# Editing a minibinder against a DinB-like domain

How does a small protein grip a surface where oily side chains lie among amides and charges? It must cover the nonpolar patches without burying polar groups that have no partner. That is the problem posed by this largely helical site on a DinB-like domain-containing protein from Bacteroidota.

Target sequence: MNQQKIFVQMALHSWNTQLARAEKIFSSFSEAAFYLPVAPGKNRVIYLYGHLAAYHDALKETLGIGKRTEPEFAAIFLQNPDDSDAVMPSITELKKYWELVHSELNELFANTSEDDWFKRHNAMTDEDFEKDPSRNRLSVLLNRANHIAYHIGQVILVNPGNS

Starting binder, 81 residues: DDDDDDDFFFDDSNDSAFLRLLRAFRAELIAELNWIYDFLRKSALDPEQREVLEALFEFLQDQVKEVEEMIEEEEAESGFV

Structure prediction before any mutation:
Amino acid sequence: MNQQKIFVQMALHSWNTQLARAEKIFSSFSEAAFYLPVAPGKNRVIYLYGHLAAYHDALKETLGIGKRTEPEFAAIFLQNPDDSDAVMPSITELKKYWELVHSELNELFANTSEDDWFKRHNAMTDEDFEKDPSRNRLSVLLNRANHIAYHIGQVILVNPGNS
Amino acid sequence: DDDDDDDFFFDDSNDSAFLRLLRAFRAELIAELNWIYDFLRKSALDPEQREVLEALFEFLQDQVKEVEEMIEEEEAESGFV
Repeated sequence: MNQQKIFVQMALHSWNTQLARAEKIFSSFSEAAFYLPVAPGKNRVIYLYGHLAAYHDALKETLGIGKRTEPEFAAIFLQNPDDSDAVMPSITELKKYWELVHSELNELFANTSEDDWFKRHNAMTDEDFEKDPSRNRLSVLLNRANHIAYHIGQVILVNPGNS
Repeated sequence: DDDDDDDFFFDDSNDSAFLRLLRAFRAELIAELNWIYDFLRKSALDPEQREVLEALFEFLQDQVKEVEEMIEEEEAESGFV
């Protein structure tokens, strides 16, 4: 009983810690460095920034707690790999998008009850959930926190271009 | 449809689902730690890059320890220990 409440708090702490670390790292990049790939032939920093924001925008719908702000960004940042030929939002537009998504998530998470975290998420059928109730909304949040950590490891390899 | 279930009951309780969640999260943390460790070992990192990855590694290690304690407590409560 008390363990489940503590675990929800741990999951939210992990999410907030990883998000804050990512924000600090992305804020360190010069504009020129923001367009660098994380390694030869790999995604650029700007793509990963938009990718995280778009993934977290979609998270509102997966958790059943909100709607995406920019559903058309899925084509750019989720459904396709980084492509320098694709029209992309500016750094300024992406920073505003990032702030809107994460400000809204902060409010939505604060209003999500402990019991709601253990409900089925929207990417899952009722039948599948009955067979494995551990695949709940909290499992998605934990996965997304680890997803941030994964991309932190990628972007930290790029010289931020500061002096 | 007469299943042979004379001792099969309530072992699939919400506690069982919670324990599976804890174990799944532990497995994800371990996979992330392994990835970061491989990167720390194989990559030419400057001191600032290394510091960030080491801090991330330590954070995830601390989460593993906390989750393992929760797993032990949950196993004791379920009577499966």

The structures and binding changes here are a computational model's predictions, not observations. The binder meets the target through its second and third helices. Each mutant is made from, and compared with, the incumbent, the best design so far.

## R20→S

Is binding diminished in the R20→S mutant?

Result: Yes, predicted binding is diminished. R20, on the binder's second helix, forms a salt bridge with target D132. Serine is short and uncharged, so it cannot replace that pairing, though the mutant's placement is too uncertain to show what happens instead.

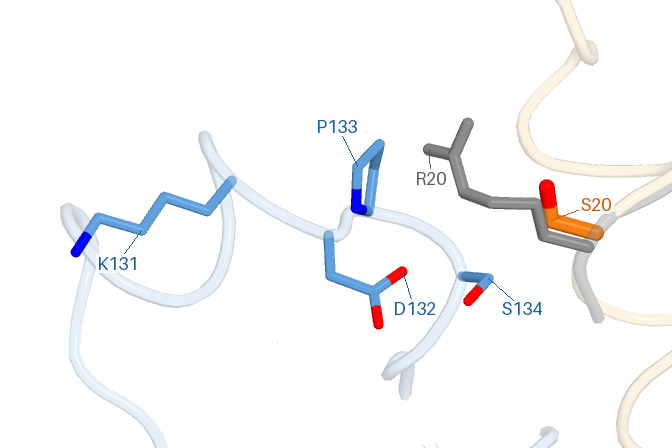
R20→S near target D132, P133 and S134, with the old side chain gray, the new one orange and target residues blue. The close-ups each come from a single predicted structure, whose polar contacts are dashed; a bond that most other predictions lack is treated as absent in the text.

## E32→M

What happens to binding when the binder carries E32→M?

Result: Binding probably stays level. E32, on the second helix, rests against target Y150 and hydrogen-bonds to its backbone. Methionine gives up that bond but lies against both A149 and Y150, perhaps an even trade. The starting design remains the incumbent.

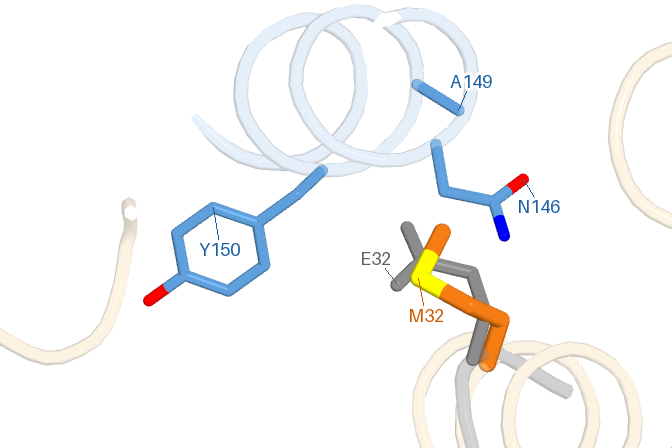
E32→M beside target N146, A149 and Y150.

## E73→V

Is E73→V likely to harm binding?

Result: No, it is likely beneficial. E73, late in the third helix, touches and hydrogen-bonds to target Q3. Valine keeps only the touch. Shedding a charge that is costly to pull from water may outweigh the lost bond. V73 is carried forward.

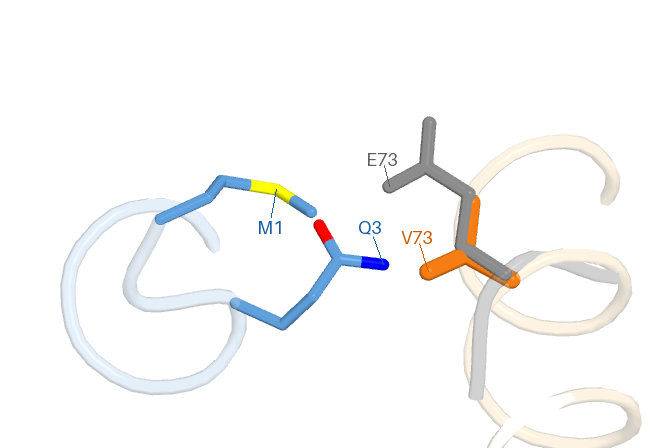
E73→V beside target M1 and Q3.

## R20→S with V73 in place

True or false: R20→S would cost the new incumbent some binding.

Result: True, and the predicted loss is large. The salt bridge to target D132 disappears, and serine only grazes S134. Arginine's reach and charge seem to matter to this design.

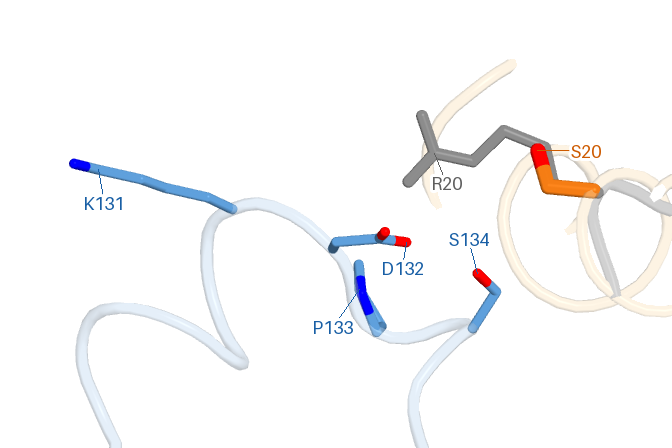
R20→S near target residues K131 through S134.

## L56→A

What is L56→A likely to do to binding?

Result: Likely diminish it sharply. L56, on the third helix, nestles against target A149. Alanine removes three carbons and plausibly leaves a hollow, but the model finds no reliable arrangement for this complex.

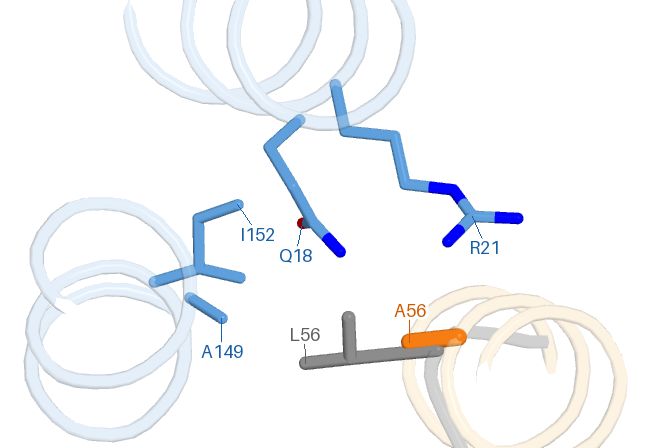
L56→A among target Q18, R21, A149 and I152.

## L60→Y

Is binding diminished in the L60→Y mutant?

Result: No, predicted binding is greatly enhanced. L60, one turn further along the third helix, only brushes target Q18 and N146. Tyrosine lies against N146 and A149 and hydrogen-bonds to N146. A broad ring with a polar tip appears to suit this half-polar patch.

The neighbors adjust too. Binder W35 gains contact with target A149, and L56 now leans on target R21. Binder E32 loses its backbone bond to Y150, and R20 loses its salt bridge, so that pairing is evidently not needed in every design. Y60 joins V73 in the incumbent.

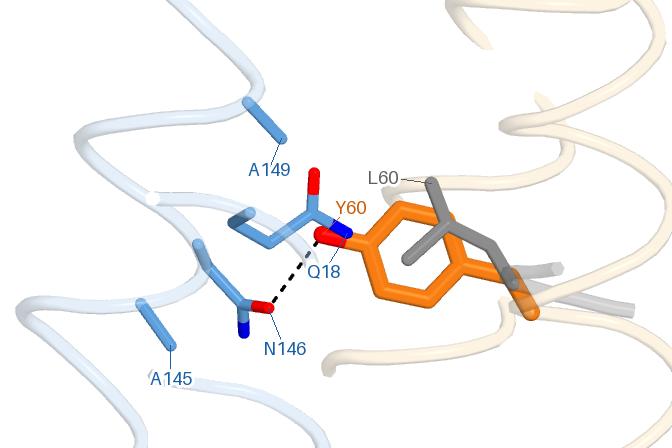
L60→Y among target Q18, A145, N146 and A149.

## Y60→E

What happens to binding when the binder carries Y60→E?

Result: Binding probably deteriorates. Glutamate can accept hydrogen bonds, yet here it merely skims target Q18, N146 and A149. The binder's R20 salt bridge returns and L56 shifts back to A149, without making up the loss. Polarity alone seems no substitute for the ring's reach and bulk, and Y60 stays.

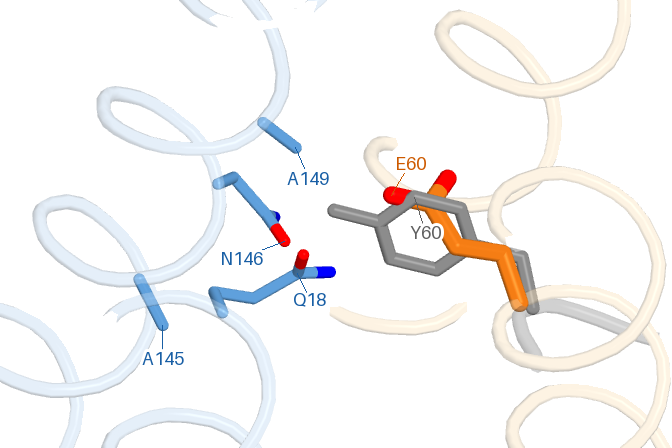
Y60→E among target Q18, A145, N146 and A149.

## L56→I

Is L56→I likely to harm binding?

Result: No, it is likely neutral. Isoleucine keeps leucine's contact with target R21 and adds I152, while binder W35 slips away from target A149 and G153. Equal nonpolar bulk apparently serves about equally well. The incumbent keeps L56.

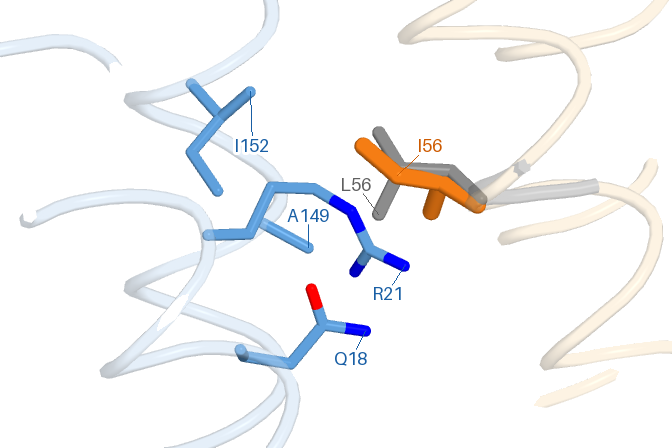
L56→I among target Q18, R21, A149 and I152.

## F10→L

True or false: F10→L would cost the binder some binding.

Result: False; predicted binding is retained. Position 10 is in the binder's first helix, where neither side chain makes lasting contact with the target. The edit is not kept.

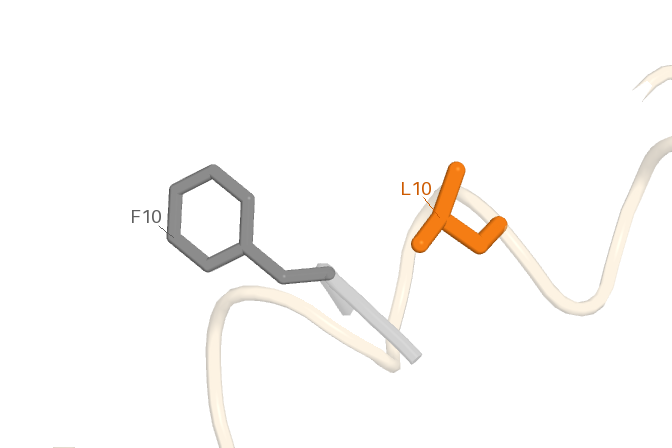
F10→L, with the old binder laid onto the new pose and no target residue near enough to draw.

## E28→K

What is E28→K likely to do to binding?

Result: Likely diminish it severely. E28, on the second helix, makes only glancing contact with target N146, whereas lysine hydrogen-bonds to target N143. These contacts do not explain the loss. The reversed charge may be unwelcome here, and a new hydrogen bond is clearly no guarantee of a gain.

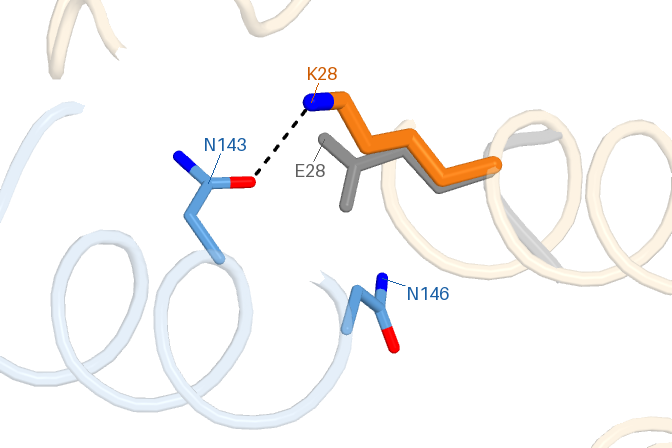
E28→K beside target N143 and N146.

## F59→Y

Is binding diminished in the F59→Y mutant?

Result: Yes, predicted binding is greatly diminished. F59, on the third helix, lies across target H13, S14 and T17. Tyrosine adds only a hydroxyl, which may crowd this spot or be buried without a partner. With no dependable model of the mutant complex, both remain guesses.

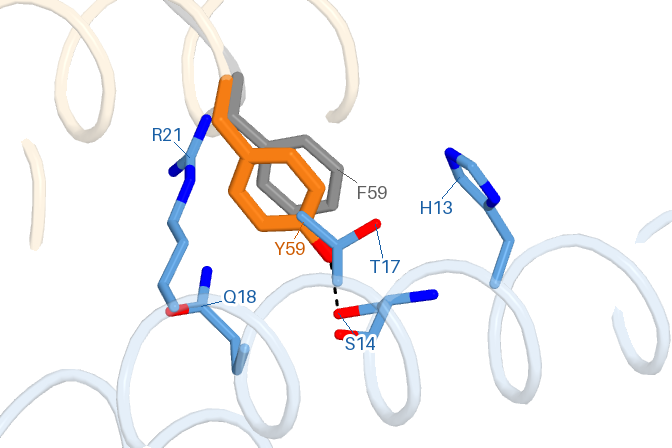
F59→Y among target H13, S14, T17, Q18 and R21.

## E66→D

What happens to binding when the binder carries E66→D?

Result: Binding probably stays level. E66, on the third helix, rests on target M10. Aspartate keeps the charge but is one carbon shorter and hardly reaches M10, suggesting that this contact contributes little. E66 stays.

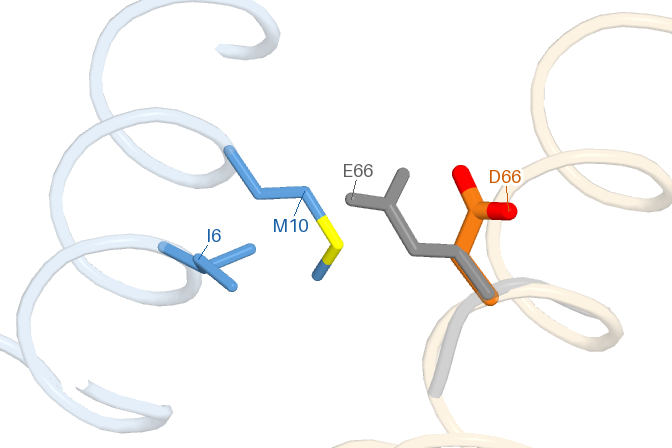
E66→D beside target I6 and M10.

## E32→S

Is E32→S likely to harm binding?

Result: No, it is likely neutral. In this incumbent, E32 leans on target N146, which serine scarcely touches. Together with the earlier methionine, this suggests that position 32 demands neither charge nor length. The incumbent is unchanged.

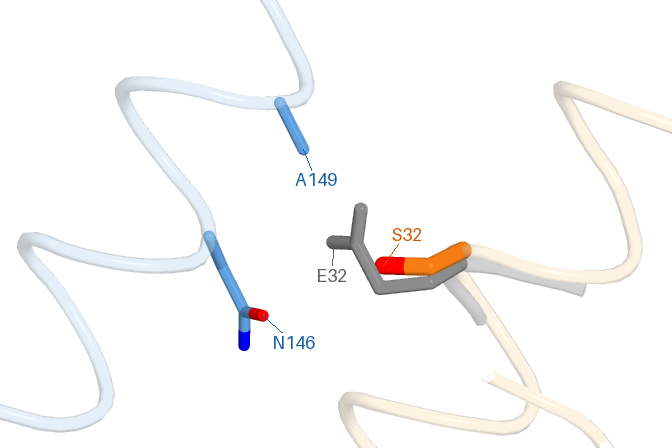
E32→S beside target N146 and A149.

## L56→S

True or false: L56→S would cost the binder some binding.

Result: True, with a large predicted loss. Leucine lies against target R21, while the serine mutant cannot be placed with confidence. Alanine and serine both fare badly where isoleucine holds level, which points to a need for nonpolar bulk.

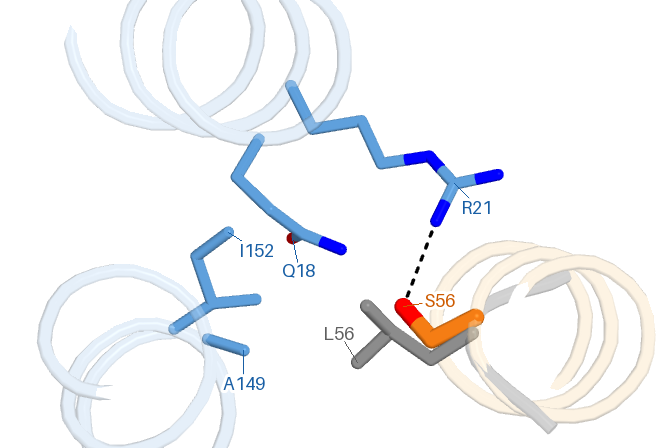
L56→S among target Q18, R21, A149 and I152.

## F25→Y

What is F25→Y likely to do to binding?

Result: Likely enhance it. F25, on the second helix, sits against target F7, M10 and L142. Tyrosine keeps F7 and L142, loses M10 and shows no new hydrogen bond, so the contacts leave the gain unexplained. The same added hydroxyl thus has opposite predicted effects at positions 25 and 59. Y25 is carried forward.

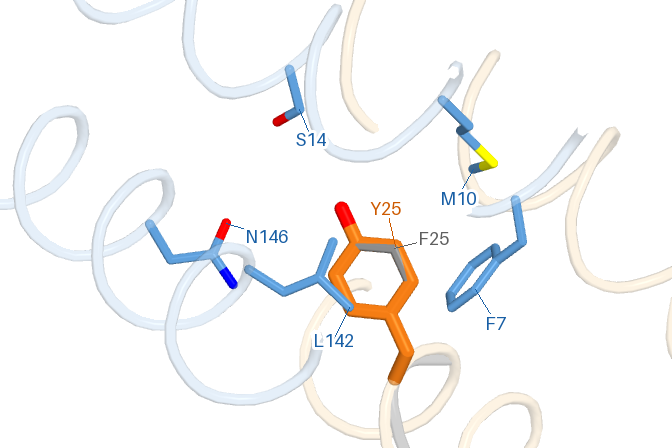
F25→Y among target F7, M10, S14, L142 and N146.

## The final design

The best design overall is F25→Y + L60→Y + E73→V. It is predicted to bind far better than the starting design, with a confidently modelled interface.

Final sequence: DDDDDDDFFFDDSNDSAFLRLLRAYRAELIAELNWIYDFLRKSALDPEQREVLEALFEFYQDQVKEVEEMIEVEEAESGFV

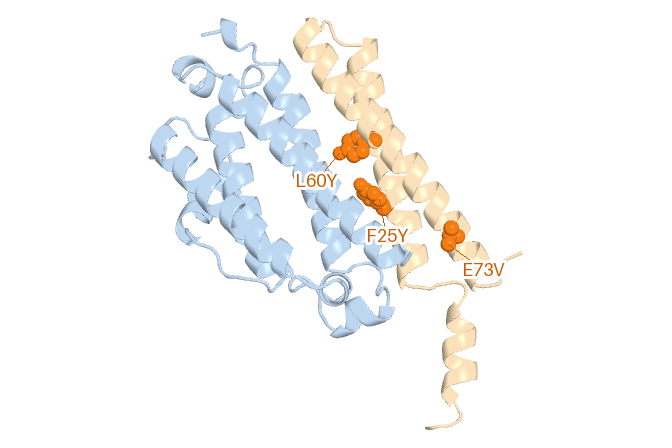
The final complex, with the target pale blue, the binder pale orange and side chains that differ from the start as orange spheres.

## What does this target want from a binder?

The predictions favor broad nonpolar coverage. Binder F18, L21, L22, Y25 and M70 surround target F7. Binder W35 and F39 cover the stretch from target A149 to L157, and V52 and L53 meet target I156. Of these positions only 25 is tested, and it prefers tyrosine to phenylalanine.

On the third helix, the predictions favor tyrosine at 60 to pack and hydrogen-bond against target N146, leucine or isoleucine at 56, phenylalanine at 59, and valine over glutamate at 73. Binder positions 10, 32 and 66 tolerate the edits tried.

They disfavor small side chains at 56, tyrosine at 59, glutamate at 60 and lysine at 28. Serine at 20 also fares poorly, though it is tested only in designs where R20 still pairs with target D132.